Client: What does the starting design look like, and how does it sit?

Consultant: It is a 92-residue minibinder against a DUF494 family protein from Deferribacterales. All structures and binding effects here are predictions, not measurements.

Target: MEKFVIALNLVIDYIDSSDKVSEKDLADYLQSTGFEDNEIRQVLAVLDMNSFAPFAGYRYFSRKERNIFTDESMNYLQKLHITGVMDMVSLETVIESLLDTDNYRIGVEQVKNHVLFCLMEKKSLFAESAGDYEEYDH

Starting binder: MARRKTIIIKIDNPEEFAELLEEFEDELEELAKAILSAYGGDPAAFLEALHERGNLVELEDIPEEIIEVILEVLEELLEDSENVSFYVRVVD

Folding the sequences together gives this model.
Amino acid sequence: MEKFVIALNLVIDYIDSSDKVSEKDLADYLQSTGFEDNEIRQVLAVLDMNSFAPFAGYRYFSRKERNIFTDESMNYLQKLHITGVMDMVSLETVIESLLDTDNYRIGVEQVKNHVLFCLMEKKSLFAESAGDYEEYDH
Amino acid sequence: MARRKTIIIKIDNPEEFAELLEEFEDELEELAKAILSAYGGDPAAFLEALHERGNLVELEDIPEEIIEVILEVLEELLEDSENVSFYVRVVD
Repeated sequence: MEKFVIALNLVIDYIDSSDKVSEKDLADYLQSTGFEDNEIRQVLAVLDMNSFAPFAGYRYFSRKERNIFTDESMNYLQKLHITGVMDMVSLETVIESLLDTDNYRIGVEQVKNHVLFCLMEKKSLFAESAGDYEEYDH
Repeated sequence: MARRKTIIIKIDNPEEFAELLEEFEDELEELAKAILSAYGGDPAAFLEALHERGNLVELEDIPEEIIEVILEVLEELLEDSENVSFYVRVVD
């Protein structure tokens, strides 16, 4: 679990700093930092990058959003969508949650922290459904 | 060779967007014409149709040069709007 969180953080930062963000680019990056194939596969499964059409929509931010989000945070949010890391519904959920905070200024690090939280929630949805839940007392 | 495309617009605040369409009618000539013709011919009919479609506008078979004009107009709308955001997707 802690290796998974470390890998997610590395991917979240890589998306911000890199011009090339494909599933292969992320896999190569994680491999170069020392992660094994099964660990890399788990991270990529949570991201699910290739489930969208090859042409992602461009999000135009409102004036309210531009006054609250820094340029860097908006660029990062846009990049998440354009690269296929987040679909429209997921991106809007992230934006709405961030706008609901009491912060008057939302920087890229706050966005990255929220994205990490969202991706970890996705991991728990794919986590084991196993267990001895057959043992229920009705 | 004239290329034709589909432009898809997902609108977050459709009521404010409809008000902007009315306010900027001259600047929105191609966009407003395309939207209003496809969705009932006036802003009120447009709003009803849009709500039924999940705030989605889809304009098919648009010449590429008109797409570029539409994108420029959408950017101008954002300078005057406070709460409108939208996604734009252009496909073949």

The binder's third strand pairs with a target strand, F86 and V88 making backbone hydrogen bonds to target Y60 and Y58. Binder Y87 reaches across to the target's helices, while E75 and L78, on the binder's third helix, lie against target Y60.

Client: Is R89->I predicted to be enhancing, neutral or detrimental?

Consultant: Detrimental. This strand arginine rests on target loop residues F55 and G57. With the shorter, branched isoleucine, no reliable pose emerges, so the starting design remains the baseline.

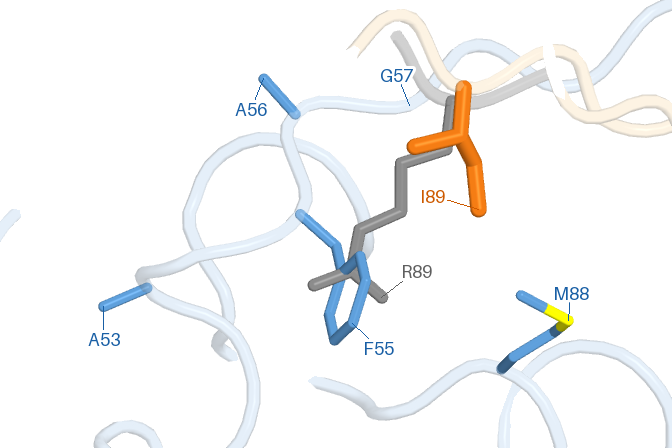
R89->I near target F55 and G57, with old side chains gray, new ones orange and the target blue. Throughout, dashed lines are the polar contacts of just the one model drawn; the text follows the consensus of the predictions, so the two can differ.

Client: Could E82->V with Y87->D cost the binder some grip?

Consultant: Yes, the predicted grip loosens, and placement becomes uncertain. Binder loop residue E82 bonds through backbone to target S62 and K64. Y87 touches target R59, H81, M88 and L91 and hydrogen-bonds to E92, which aspartate might repel. Either mutation could be responsible.

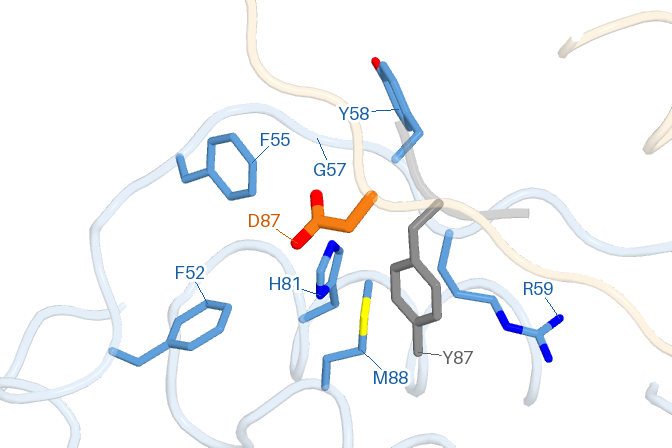
Y87->D near target R59, H81 and M88.

Client: Does N83->Q with S85->G make a better or worse binder?

Consultant: A worse one, by prediction, with no dependable pose. In the binder's loop, N83 only grazes the target, but S85 hydrogen-bonds to target R59 and touches F61. Glycine lacks that hydroxyl and may slacken the loop.

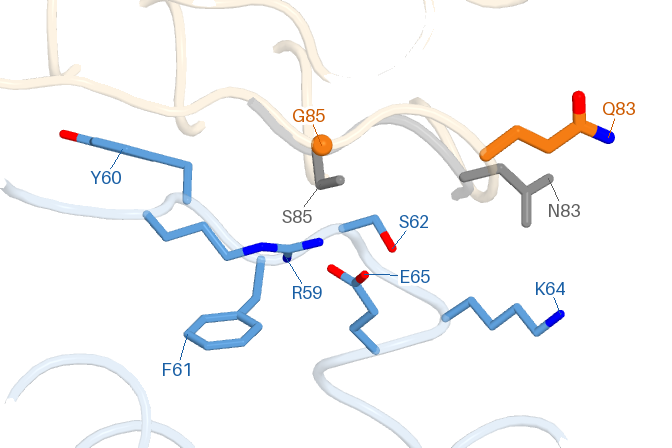
N83->Q and S85->G near target R59, F61 and S62.

Client: F86->T with Y87->K: good idea or bad?

Consultant: Bad idea; predicted binding drops and the pose is unresolved. The pairing strand gives up two aromatic rings at once, including the one against target Y60, plausibly leaving too little nonpolar contact.

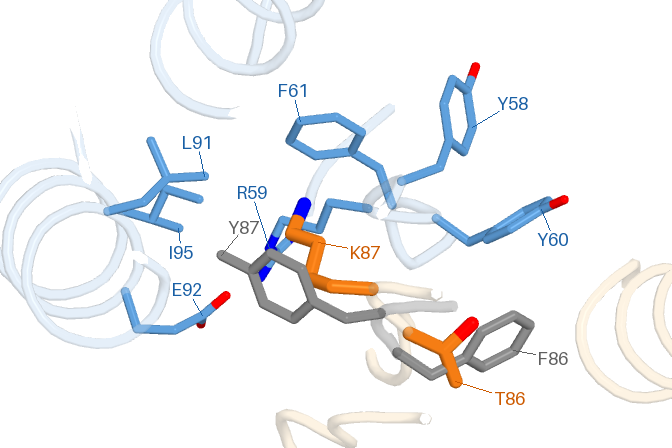
F86->T and Y87->K, overlaid on the earlier design's pose, near target R59, Y60 and E92.

Client: Does K10->Y weaken or strengthen binding?

Consultant: It greatly strengthens predicted binding and becomes the baseline. On the binder's first strand, lysine touches target M88; tyrosine touches both M88 and A56. Binder Y87 also gains A56, though S85 leaves target F61. A ring probably covers this nonpolar patch better than a charged chain.

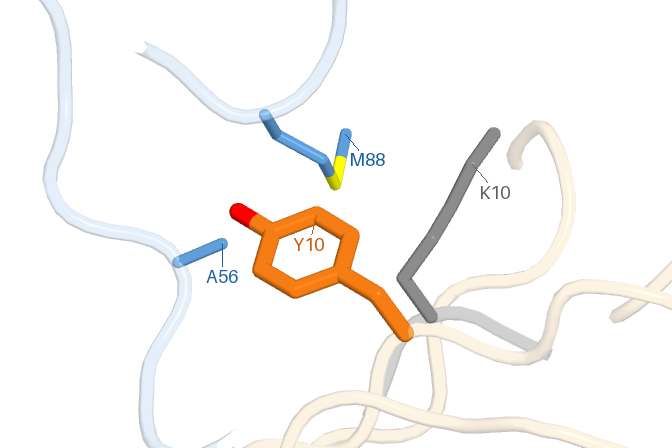
K10->Y beside target A56 and M88.

Client: How would you classify L78->Q?

Consultant: Strongly detrimental in the prediction, with no trustworthy pose. The helix leucine sits against target Y60, and polar glutamine is likely a poor partner for that ring.

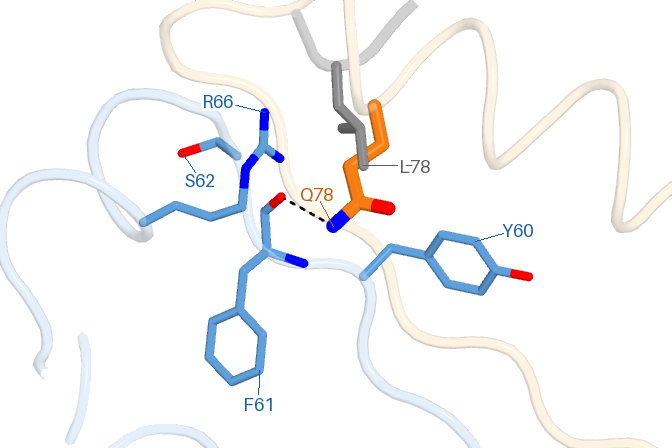
L78->Q near target Y60 and R66.

Client: Could L71->I with V84->L loosen the grip?

Consultant: No, the computed grip tightens, and this candidate becomes the baseline. Before and after, helix position 71 only brushes target Y60, and loop position 84 target F61 and S62. Elsewhere, binder E82 gains a backbone bond to target R63 and R89 reaches target A56, while L78 loses its backbone bond to target R66. The benefit may be indirect, and neither mutation can claim it alone.

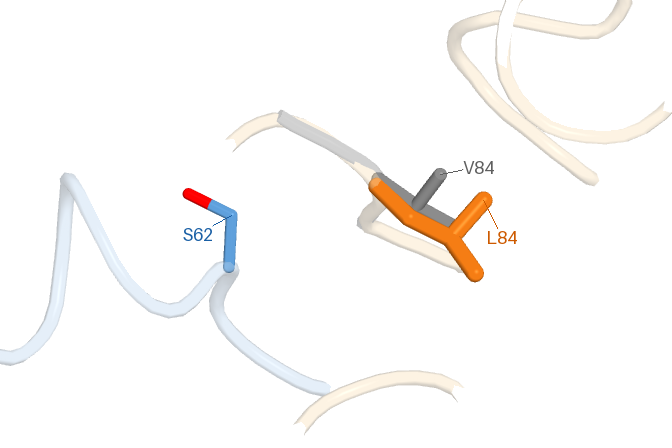
V84->L beside target S62.

Client: Is the binder better or worse with R89->F?

Consultant: Worse, as modelled. Phenylalanine still touches target F55, A56 and G57 but cannot make arginine's hydrogen bond to the F55 backbone. Binder S85 and Y87 also lose contacts, so nonpolar bulk seems insufficient here.

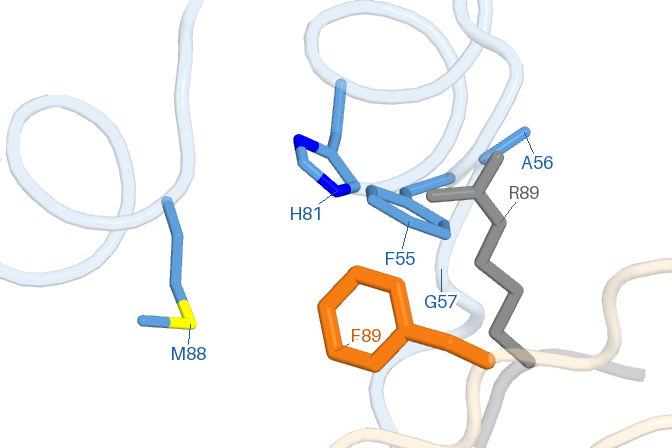
R89->F against target F55, A56 and G57.

Client: Are L78->F and L84->P a good idea together?

Consultant: A bad one; predicted binding drops sharply. Phenylalanine loses leucine's contact with target Y60, and proline may constrain the loop, where binder E82 loses bonds to target S62 and R63. A new salt bridge from binder E79 to target R63 does not rescue it.

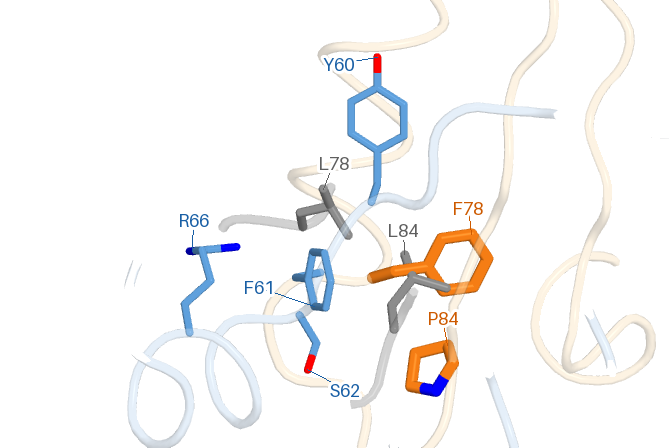
L78->F and L84->P near target Y60, F61 and S62.

Client: Does S81->D with V88->F strengthen or weaken binding?

Consultant: It weakens predicted binding greatly, leaving no credible pose. Binder S81 hardly meets target R63, whereas V88 pairs with target Y58 and touches Y60. A bulky ring could crowd that pairing, though aspartate may contribute.

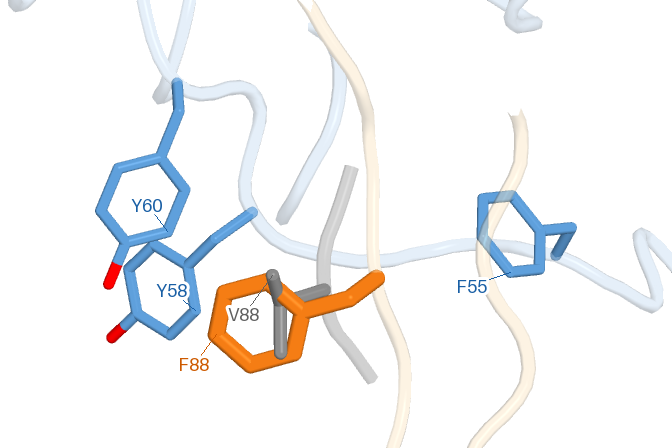
V88->F near target Y58 and Y60.

Client: Where does Y87->F fall: enhancing, neutral or detrimental?

Consultant: Strongly detrimental, the prediction says. Removing just the hydroxyl costs the hydrogen bond to target E92. The ring keeps target R59, H81 and M88 but loses A56, L91 and E92, suggesting that the hydroxyl anchors it.

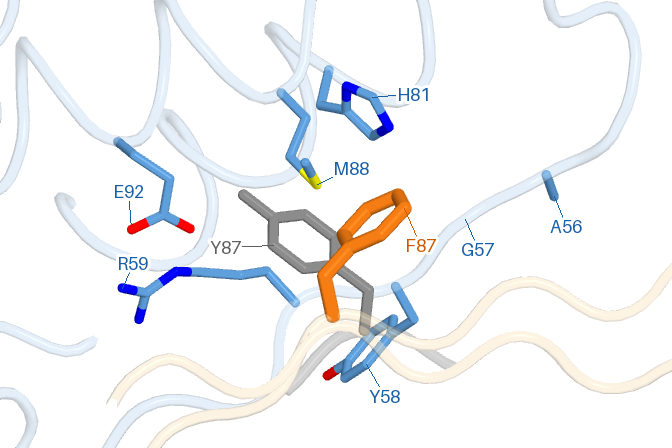
Y87->F among target R59, H81, M88 and E92.

Client: Could E75->P with R89->T cost some grip?

Consultant: Yes, the modelled grip loosens. Proline still touches target Y60 but may strain the binder's helix. Threonine bonds to the backbone of target A56 instead of F55 and loses G57, while binder Y87 loses both A56 and G57. The blame cannot be divided.

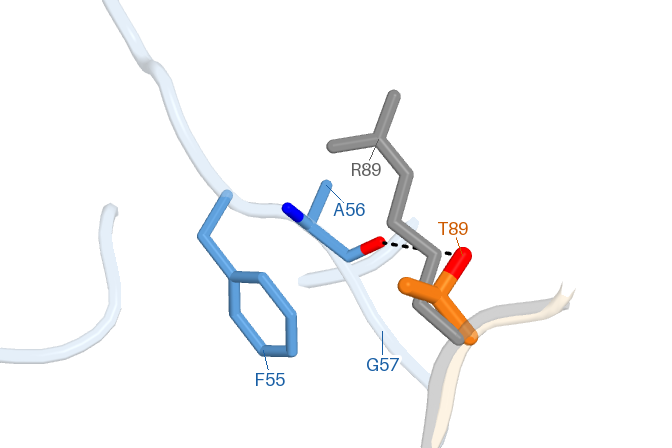
R89->T near target F55, A56 and G57.

Client: Better or worse with S81->P and F86->V?

Consultant: Much worse by prediction, and the binder has no clear placement. Valine offers target Y60 less surface than phenylalanine does, and proline may distort the loop near target R63.

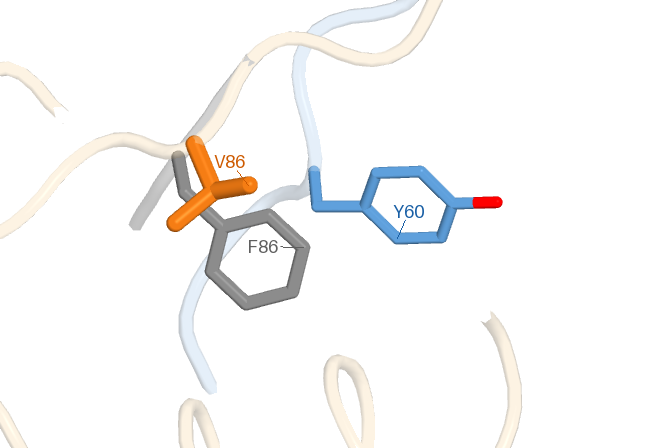
F86->V beside target Y60.

Client: L78->Y plus Y87->L: good or bad for binding?

Consultant: Bad; predicted affinity falls steeply. Tyrosine 78 keeps target Y60 and adds hydrogen bonds to target R66 and the F61 backbone. However, leucine 87 loses target A56, G57 and the bond to E92, and binder Y10 slips off target M88. Those losses may outweigh the new bonds.

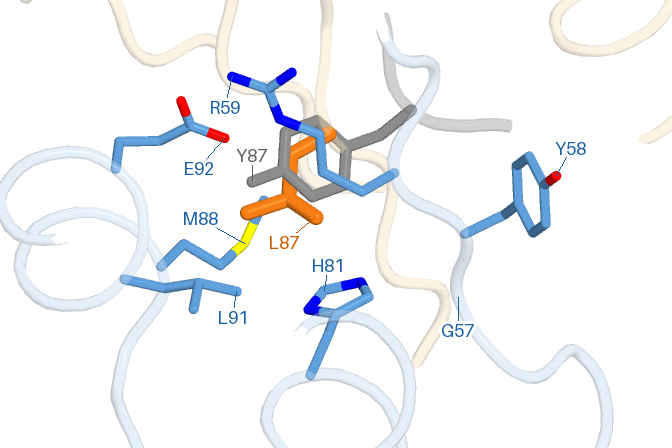
Y87->L among target R59, M88, L91 and E92.

Client: Does E79->Y weaken or strengthen it?

Consultant: Neither; predicted binding is about steady, and the baseline stays. This helix position keeps its backbone bond to target R63 but loses its salt bridge to R66, which therefore looks dispensable.

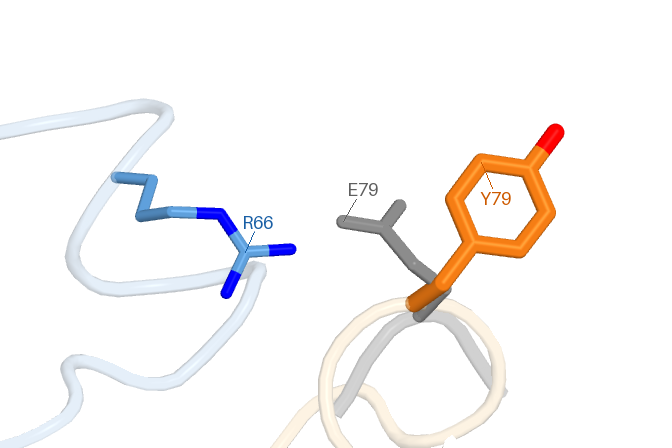
E79->Y beside target R66.

Client: How do you classify Y87->L with R89->Q?

Consultant: As strongly detrimental to predicted affinity. Leucine retains only target R59 and M88, and glutamine only G57. The hydrogen bonds to target E92 and the F55 backbone both vanish, probably loosening this end of the strand.

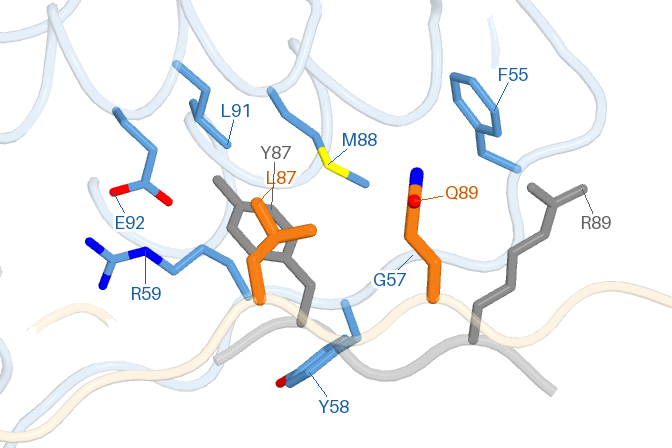
Y87->L and R89->Q near target F55, R59 and E92.

Client: Could L84->Q reduce the grip?

Consultant: Yes, the expected grip loosens. Both residues merely skim target F61 and S62, and binder Y87 loses target A56. The local contacts do not explain the drop.

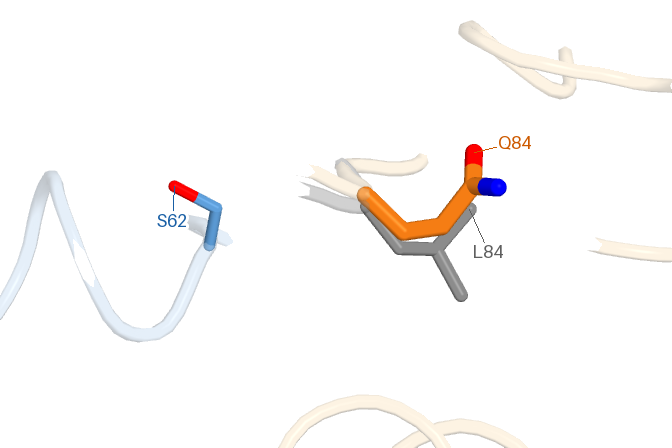
L84->Q beside target S62.

Client: Do D80->K and S85->T give a better or worse binder?

Consultant: A better one in the prediction, and it becomes the baseline. Helix position 80 stays at the fringe of target R63 despite the charge reversal. Threonine 85 bonds to the backbone of target Y60, where serine bonded to R59. That may secure the start of the pairing strand, but neither mutation appears alone.

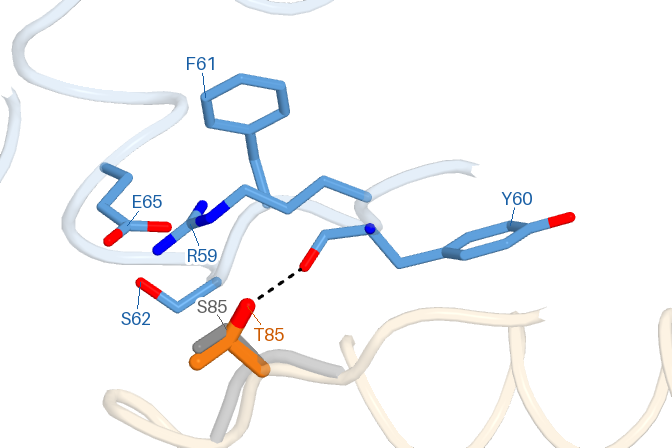
S85->T near target R59 and Y60.

Client: N83->D: good idea or bad?

Consultant: Neither, really; computed binding holds about level, so the baseline is unchanged. Like asparagine, aspartate scarcely reaches target S62 and K64, and no salt bridge forms.

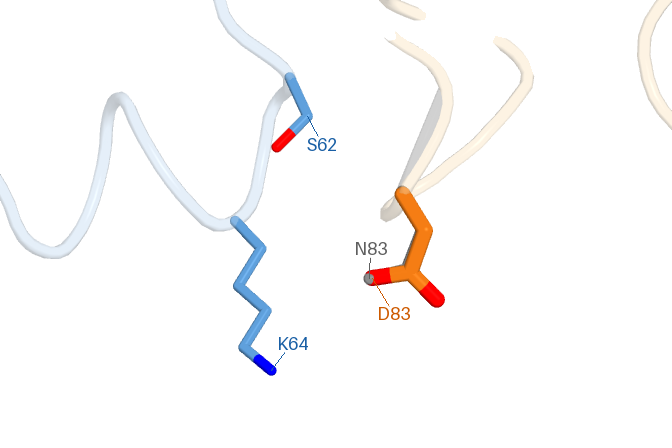
N83->D near target S62 and K64.

Client: Which design comes out best?

Consultant: The one carrying K10->Y, L71->I, D80->K, V84->L and S85->T. It is predicted to bind far better than the start, with a confidently modelled interface.

Final binder: MARRKTIIIYIDNPEEFAELLEEFEDELEELAKAILSAYGGDPAAFLEALHERGNLVELEDIPEEIIEVIIEVLEELLEKSENLTFYVRVVD

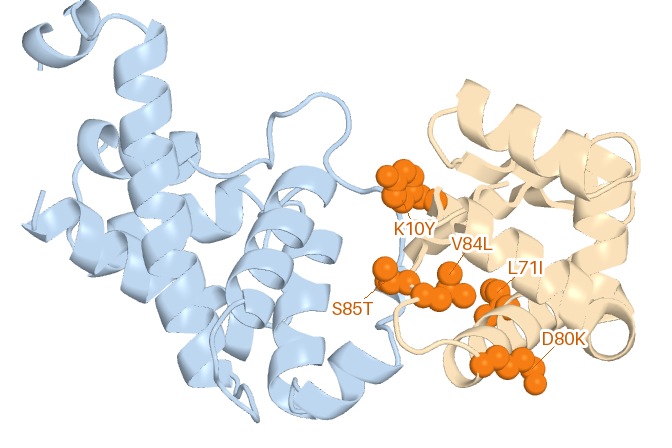
The final complex, target pale blue and binder pale orange, with side chains that differ from the start as orange spheres.

Client: So what does this target want from a binder?

Consultant: The predictions favor a strand paired with target Y58 and Y60, with binder F86, V88 and L78 supplying nonpolar contact around Y60. They favor tyrosine at binder 87, its hydroxyl reaching target E92, another tyrosine at 10 against target M88, and arginine at 89 bonding to the target F55 backbone. In the binder's loop, they favor keeping the backbone bonds of E82 to target R63 and K64, with leucine at 84 and threonine at 85, although those two gains come with partner mutations.

Binder positions 79 and 83 tolerate the substitutions tried. The predictions argue against removing the hydroxyl at 87, replacing arginine 89, or putting glutamine at 78 or 84. Prolines, smaller residues at 86 and rings at 78 or 88 also fare poorly, but only paired mutations speak to those.